Substitutions in an antibody Fv against a DUF5133 protein

An arginine on a helix, with a tyrosine and a methionine nearby, marks the largely helical site studied here on the DUF5133 domain-containing protein of Streptantibioticus silvisoli. Every structure and change in binding below comes from a computational model, and none was measured.

Target sequence: MLQPRPTILRGLVQRFEDRRAAYSATGTAETRQQMNDAAYTLCVTTGTRDIDTALMIARRLISLTPAPTPTAEPEPDPTPA

Starting Fv: VH: EVQLVESGGGVVQPGRSLRLSCAASEFTFSKYIMHWVRQAPGKGLEWVALITADGTNQYYADSVKGRFTISRDNSKNTLYLQMNSLRAEDTAVYYCARDQIVTNPGEPAEIVWGQGTTVTVSS VL: EIVMTQSPAFMSATPGDKVNISCKASQDVSKYLNWYQQKPGEAAIFIIQEASRRPPGISPRFSGSGYGTDFTLTINNIESEDAAYYFCLQESKGGRTFGGGTKVEIK

In silico complex, binder last:
Amino acid sequence: MLQPRPTILRGLVQRFEDRRAAYSATGTAETRQQMNDAAYTLCVTTGTRDIDTALMIARRLISLTPAPTPTAEPEPDPTPA
Amino acid sequence: EVQLVESGGGVVQPGRSLRLSCAASEFTFSKYIMHWVRQAPGKGLEWVALITADGTNQYYADSVKGRFTISRDNSKNTLYLQMNSLRAEDTAVYYCARDQIVTNPGEPAEIVWGQGTTVTVSS
Amino acid sequence: EIVMTQSPAFMSATPGDKVNISCKASQDVSKYLNWYQQKPGEAAIFIIQEASRRPPGISPRFSGSGYGTDFTLTINNIESEDAAYYFCLQESKGGRTFGGGTKVEIK
């Protein structure tokens, strides 16, 4: 996986943040596992070994790419930074 | 480094109250579930309570339910344990612990513990 | 409340041994049983999650088995660095209960 598309990366960050919020609010083993799985996917996708580094890299890459307009699809093959 | 520093322990008579504090630093405290865990002399670890990150849910061990209250102040990065109606069996070292949110690939997961504060309940 | 009964409380092993540590729950905890290792003066670490899942970075010499009420931690080819305090923790339904712990020494 050379470089993920920003739209995929935004989705992965949102999924992790949603799962982290669910665990933080409930404290159950099931919600913890869902959060850990989302964290693993982010780490693999960013080529990192910890979630804090994964988030930092993902947010940096996302901030270098403008969000698509509500009525437009993302540009094909966005240039990575 | 993540740091958790407990305070408020002491020697008290049965039936009295104590309030423990845990000062947290070097992490985003408001994102983490927090625990109190205790260890009586010569005994294993006993989980006491947890509180969710926003403070809306609390869970207690049966041995302390109705007597202890866990709370947090996220603006002060501080965890609390109000201990009422103390008994001799509550004598222990009390530890503040940060819940592990995620397991990082390539590294063992660690429980982050404080140094502990000692509570002794005796007449 | 769910009581966890862990055995043995203490064991002495020789390098290369296979050792087993048992935790039994008073009620069904499904797969939500973790195993921890704690060396003197060090933070405790997860070595097995959800009865049998080994976190990244944990030696494959460690394995866990069980479901419901009976759980086993197995250490294959035990090494001197495995001398530690081992304990289980159930986390079903939001509460937690520790096992009594097992001190493992290596001769």

HC and LC mark the binder's heavy and light chains, and residues without either label belong to the target. Numbering runs sequentially along each chain. Each round modifies the baseline, the best design so far.

1. What follows from HC V102Y+N104I and LC R96T? HC V102 packs against F16, A39 and I51, HC N104 touches D50 and hydrogen-bonds to the I51 backbone, and LC R96 bonds to the G27 backbone. Prediction: affinity is lower, and the baseline stays. No reliable pose emerges, but both new side chains at HC 104 and LC 96 plausibly give up those backbone bonds.

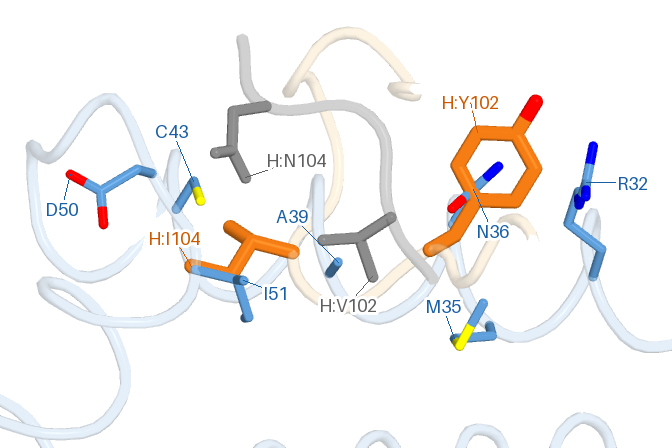
HC V102Y+N104I overlaid on the baseline pose near A39, D50 and I51, with old side chains gray, new ones orange and target residues blue. In every panel, a dashed line is a polar contact in that particular model; the text follows the consensus of the predictions, so the two can differ.

2. How does HC I33V+V102T with LC R96V fare? HC I33 rests on Y23, S24 and G27, HC V102 lies against F16, A39 and I51, and LC R96 bonds to G27 despite the like charge of nearby R32. Prediction: binding is reduced, so nothing is kept. The pose is uncertain, and any relief from removing that charge seems insufficient to offset the other changes.

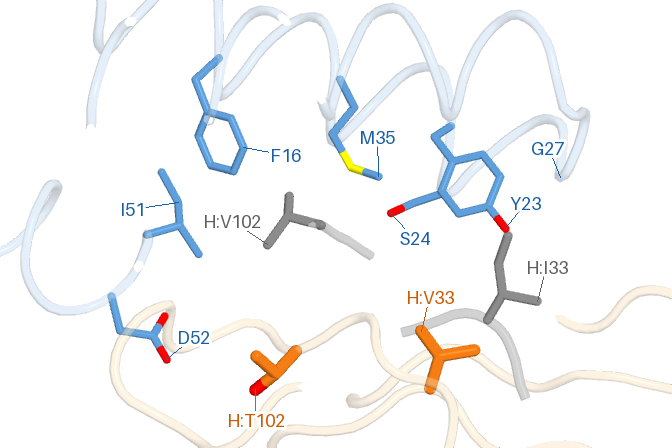
HC V102T+I33V overlaid on the baseline pose near F16, Y23, S24 and I51.

3. What about HC Y59F+I101V+P105S? HC Y59 grazes T26, HC I101 packs on M35, and HC P105 meets Y40 and C43. Prediction: the variant is less likely to bind, by the model, and is dropped. It has no dependable pose, though smaller side chains at HC 101 and 105 would offer less surface for packing.

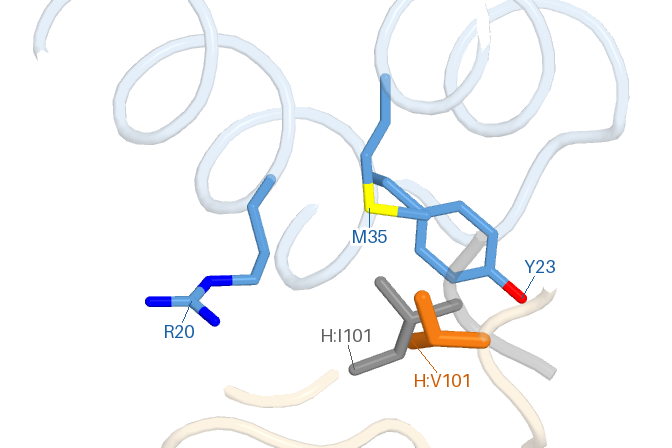
HC I101V beside R20, Y23 and M35.

4. Where does HC A53F+Q100Y+V102N lead? HC A53 touches S24 and shares a backbone hydrogen bond with it, HC Q100 only brushes Y23 and R32, and HC V102 contacts F16, A39 and I51. Prediction: affinity is higher, making this the baseline. The pose shifts, and HC F53 covers R20, Y23 and S24, HC Y100 packs and hydrogen-bonds with R32, and HC N102 bonds to N36. HC K31 also gains a salt bridge to D52. The wider packing and new polar pairings probably share the credit.

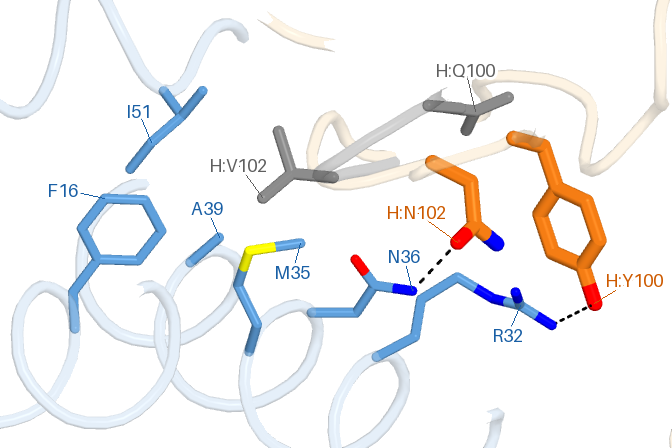
HC V102N+Q100Y near R32, N36, A39 and I51.

5. What comes of HC T52S+P105I and LC Y32W? HC T52 hydrogen-bonds to the S24 backbone, HC P105 packs on Y40, C43 and R49, and LC Y32 touches A29 and E30 while bonding to Q33. Prediction: binding is greatly improved, and all three carry forward. HC I105 retains the packing and adds a backbone hydrogen bond with R49, plausibly because it has the amide hydrogen that proline lacks. LC W32 spreads over A29, E30 and Q33, while HC S52 hardly reaches S24.

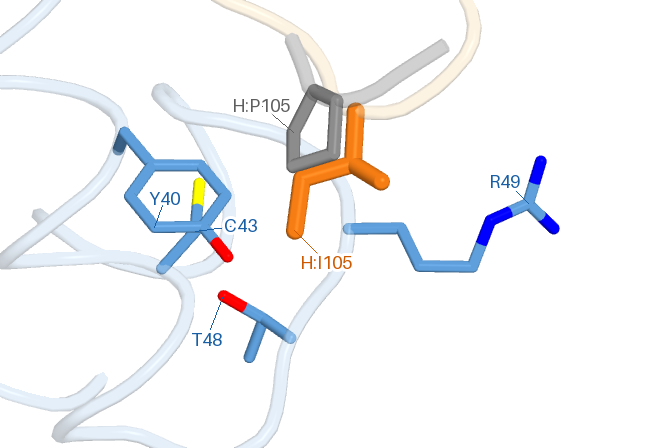
HC P105I among Y40, C43, T48 and R49.

6. What is the effect of HC F53K+Y59P+T103K? HC F53 covers R20, Y23 and S24, HC Y59 bonds to the A25 backbone and rests on T26, and HC T103 sits against M35, A39 and I51. Prediction: affinity is far lower, leaving the baseline in place. No trustworthy pose results. One lysine would face positively charged R20 and the other a nonpolar patch, both potentially costly.

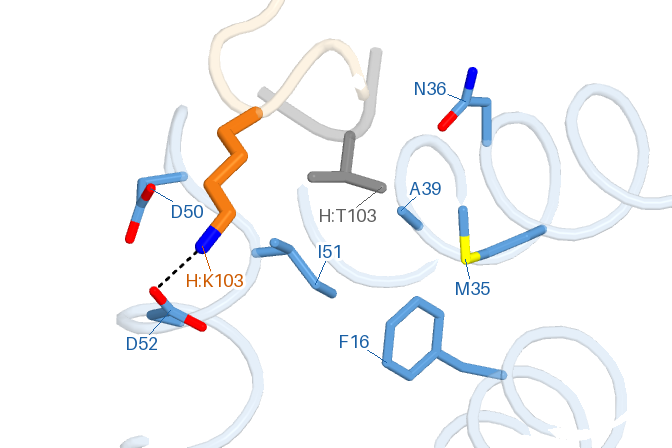
HC T103K near M35, A39 and I51.

7. How does HC F53L+A109Q compare? HC F53 packs on R20, Y23 and S24, whereas HC A109 has no lasting target contact. Prediction: the pair is expected to enhance affinity and becomes the baseline. HC L53 keeps R20 and S24, including a backbone bond to S24, but leaves Y23. HC S52 now packs on S24 and HC N102 on N36. Leucine may let its neighbors settle closer, although an indirect effect of HC Q109, also out of steady contact, remains possible.

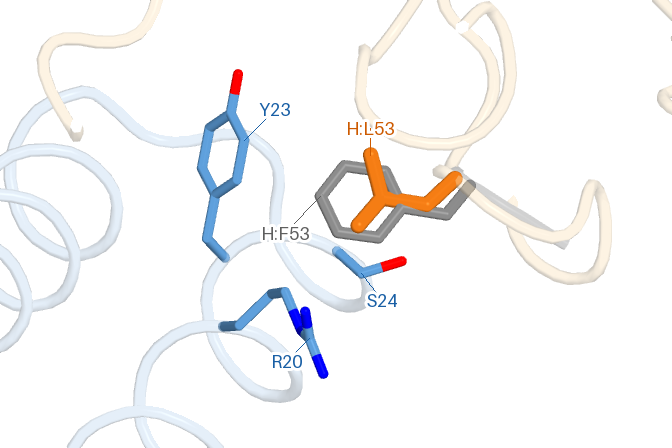
HC F53L beside R20, Y23 and S24.

8. What happens with HC Y59R+I101F+I105L? HC Y59 engages A25 and T26, HC I101 packs on Y23 and M35, and HC I105 on Y40, C43 and R49. Prediction: binding is reduced, and the baseline holds. HC R59 loses T26, HC F101 loses Y23, and HC L105 loses C43. HC T103 and HC N104 also shed contacts, suggesting that this loop depends on side-chain shape as well as hydrophobicity.

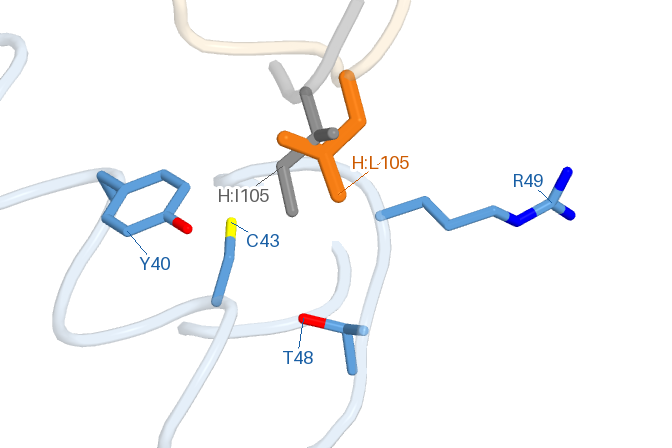
HC I105L among Y40, C43, T48 and R49.

9. What do HC I33L and LC R96N do together? HC I33 packs on Y23, and LC R96 hydrogen-bonds to the G27 backbone. Prediction: the design is much less likely to bind, by the model, and is set aside. As with the earlier replacements at these positions, no clear pose forms. Asparagine may be too short to reach G27, but the altered branching at HC 33 could matter too.

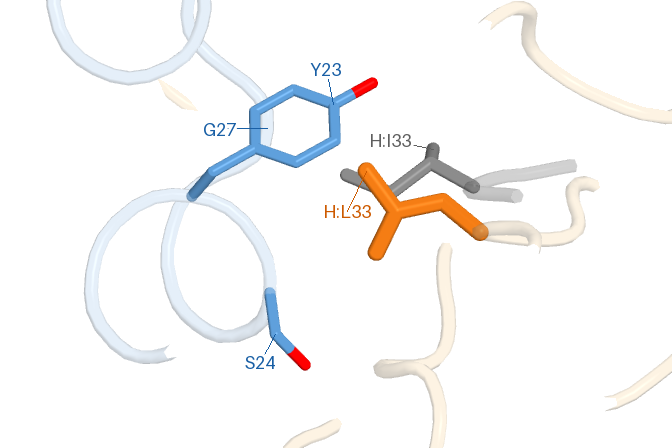
HC I33L beside Y23, S24 and G27.

10. What results from HC Y59G+I101Y+T103I? HC Y59 contacts A25 and T26, HC I101 contacts Y23 and M35, and HC T103 contacts M35, A39 and I51. Prediction: affinity falls sharply, so none is retained. The model cannot place the binder with confidence. Glycine removes a contacting side chain, and the two larger residues may crowd M35.

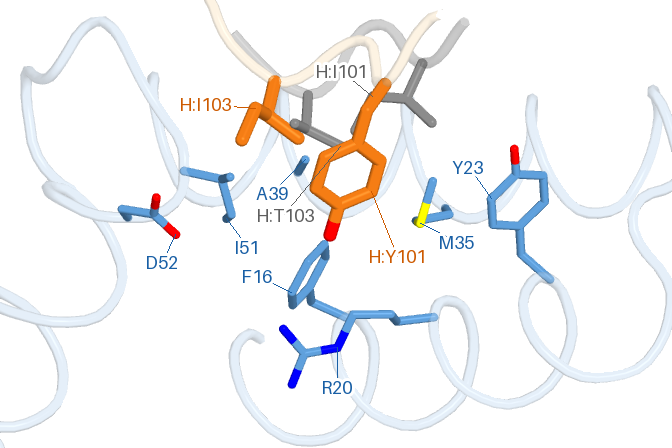
HC T103I+I101Y near Y23, M35, A39 and I51.

11. How does the interface respond to HC K31Y+Y100D? HC K31 forms a salt bridge with D52, and HC Y100 packs against and bonds to R32. Prediction: binding is strongly reduced, and the baseline stands. HC Y31 merely skims R20 and D52, and HC D100 scarcely meets R32. The salt bridge is gone, and aspartate's opposite charge apparently cannot replace a ring lying against arginine.

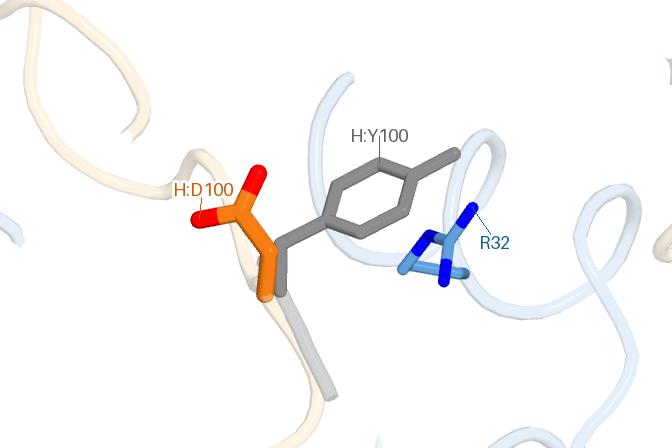
HC Y100D beside R32.

12. What does HC L53Q+N104E bring? HC L53 packs on R20 and S24, while HC N104 touches D50 and bonds to the I51 backbone. Prediction: affinity is much lower, and both are discarded. HC Q53 bonds to S24 but leaves R20. HC E104 loses the I51 bond and sets a negative charge beside D50, a likely source of repulsion.

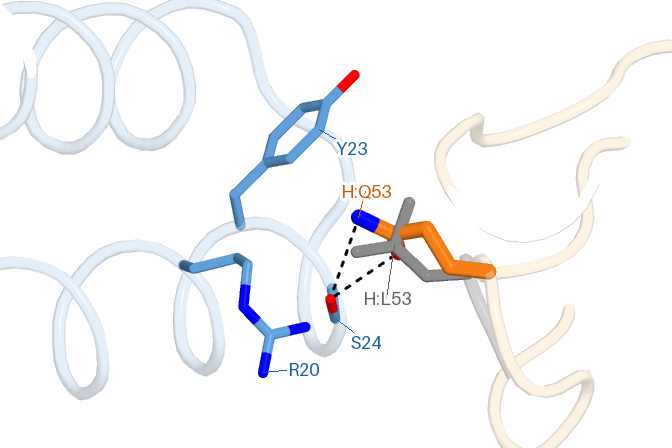
HC L53Q beside R20, Y23 and S24.

13. What about HC Y100E with LC W32Y? HC Y100 packs and bonds with R32, and LC W32 covers A29, E30 and Q33. Prediction: this is expected to reduce affinity greatly, so the baseline remains. HC E100 makes only slight contact with R32, and LC Y32 misses Q33. Lost aromatic surface at both positions is a reasonable explanation.

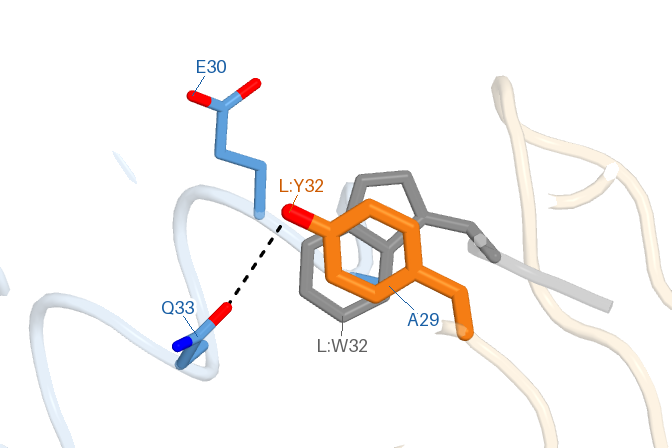
LC W32Y beside A29, E30 and Q33.

14. Where does HC L53R+I101V leave the design? HC L53 lies on R20 and S24, and HC I101 on Y23 and M35. Prediction: binding is much reduced, and neither carries forward. HC V101 keeps both partners, while HC R53 packs on R20 and Y23 but loses S24. Its positive charge near R20 may be unfavorable, as suspected for lysine.

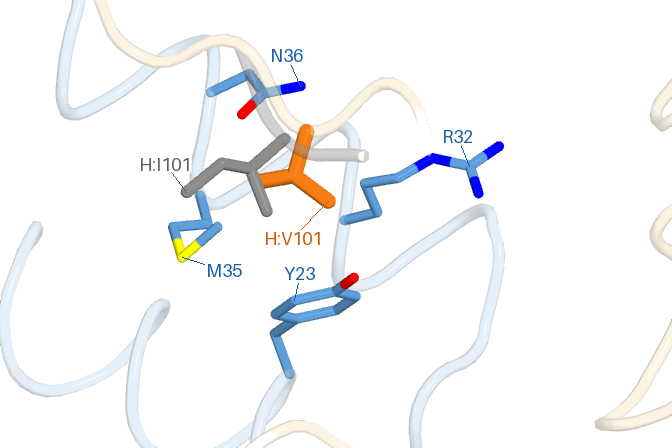
HC I101V near Y23, R32, M35 and N36.

15. How do HC N57Y and LC E91V fare? HC N57 packs on A25, while LC E91 forms a salt bridge with R32 and a backbone bond with A29. Prediction: the variant is far less likely to bind, by the model, and is not kept. Its pose is unresolved. Valine cannot form the salt bridge, and tyrosine may be too bulky beside A25.

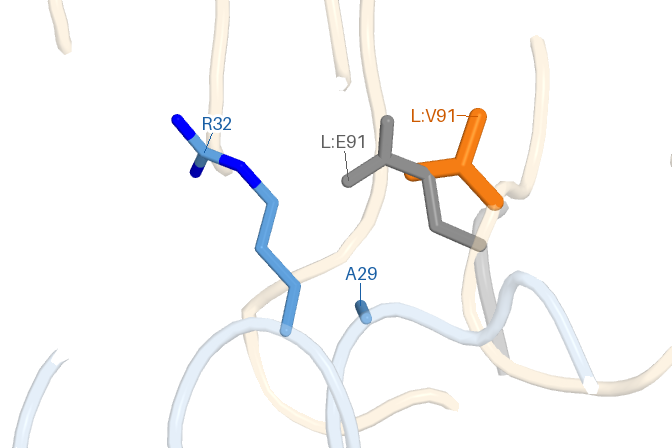
LC E91V beside A29 and R32.

16. What follows from HC S52Y+N102Y? HC S52 packs on S24, and HC N102 packs on N36 and bonds to it through the backbone. Prediction: affinity is far lower, and the baseline stays. HC Y52 reaches A25, T26 and G27, and HC Y102 touches N36 without the bond. HC L53 loses R20 and HC Y59 its bond to A25, so the added bulk seems to displace established contacts.

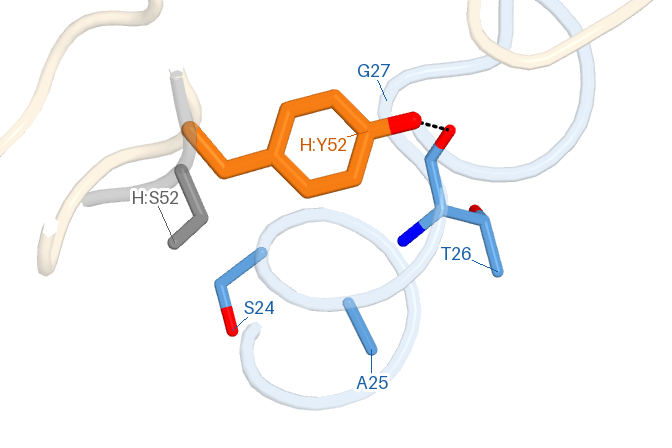
HC S52Y beside S24, A25, T26 and G27.

The best design is the one from round 7, carrying HC T52S+A53L+Q100Y+V102N+P105I+A109Q and LC Y32W. Its modelled interface is confident, and its predicted affinity is far higher than the starting design's.

Final Fv: VH: EVQLVESGGGVVQPGRSLRLSCAASEFTFSKYIMHWVRQAPGKGLEWVALISLDGTNQYYADSVKGRFTISRDNSKNTLYLQMNSLRAEDTAVYYCARDYINTNIGEPQEIVWGQGTTVTVSS VL: EIVMTQSPAFMSATPGDKVNISCKASQDVSKWLNWYQQKPGEAAIFIIQEASRRPPGISPRFSGSGYGTDFTLTINNIESEDAAYYFCLQESKGGRTFGGGTKVEIK

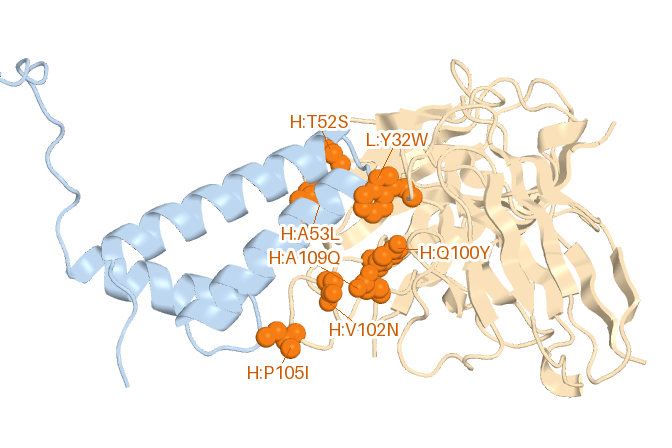
The whole final complex, with the target pale blue, the binder pale orange and side chains that differ from the start as orange spheres.

Because substitutions came in groups, the preferences at single positions are inferences. Around R32, the predictions favor salt bridges from HC D99 and LC E91, with tyrosine at HC 100. They favor isoleucines at HC 33 and 101 against Y23 and M35, a compact threonine at HC 103 by A39 and I51, and isoleucine at HC 105 against Y40, C43 and R49. Leucine at HC 53 suits R20 and S24, alongside a small residue at HC 52, and tryptophan at LC 32 covers A29, E30 and Q33.

The favored polar partners are HC K31 for D52, HC N102 for N36, and HC Y59, HC N104 and LC R96 for the backbone at A25, I51 and G27. The predictions argue against positive charge at HC 53 or 103, acids at HC 100 or 104, and aromatic bulk at HC 52, 101 or 102.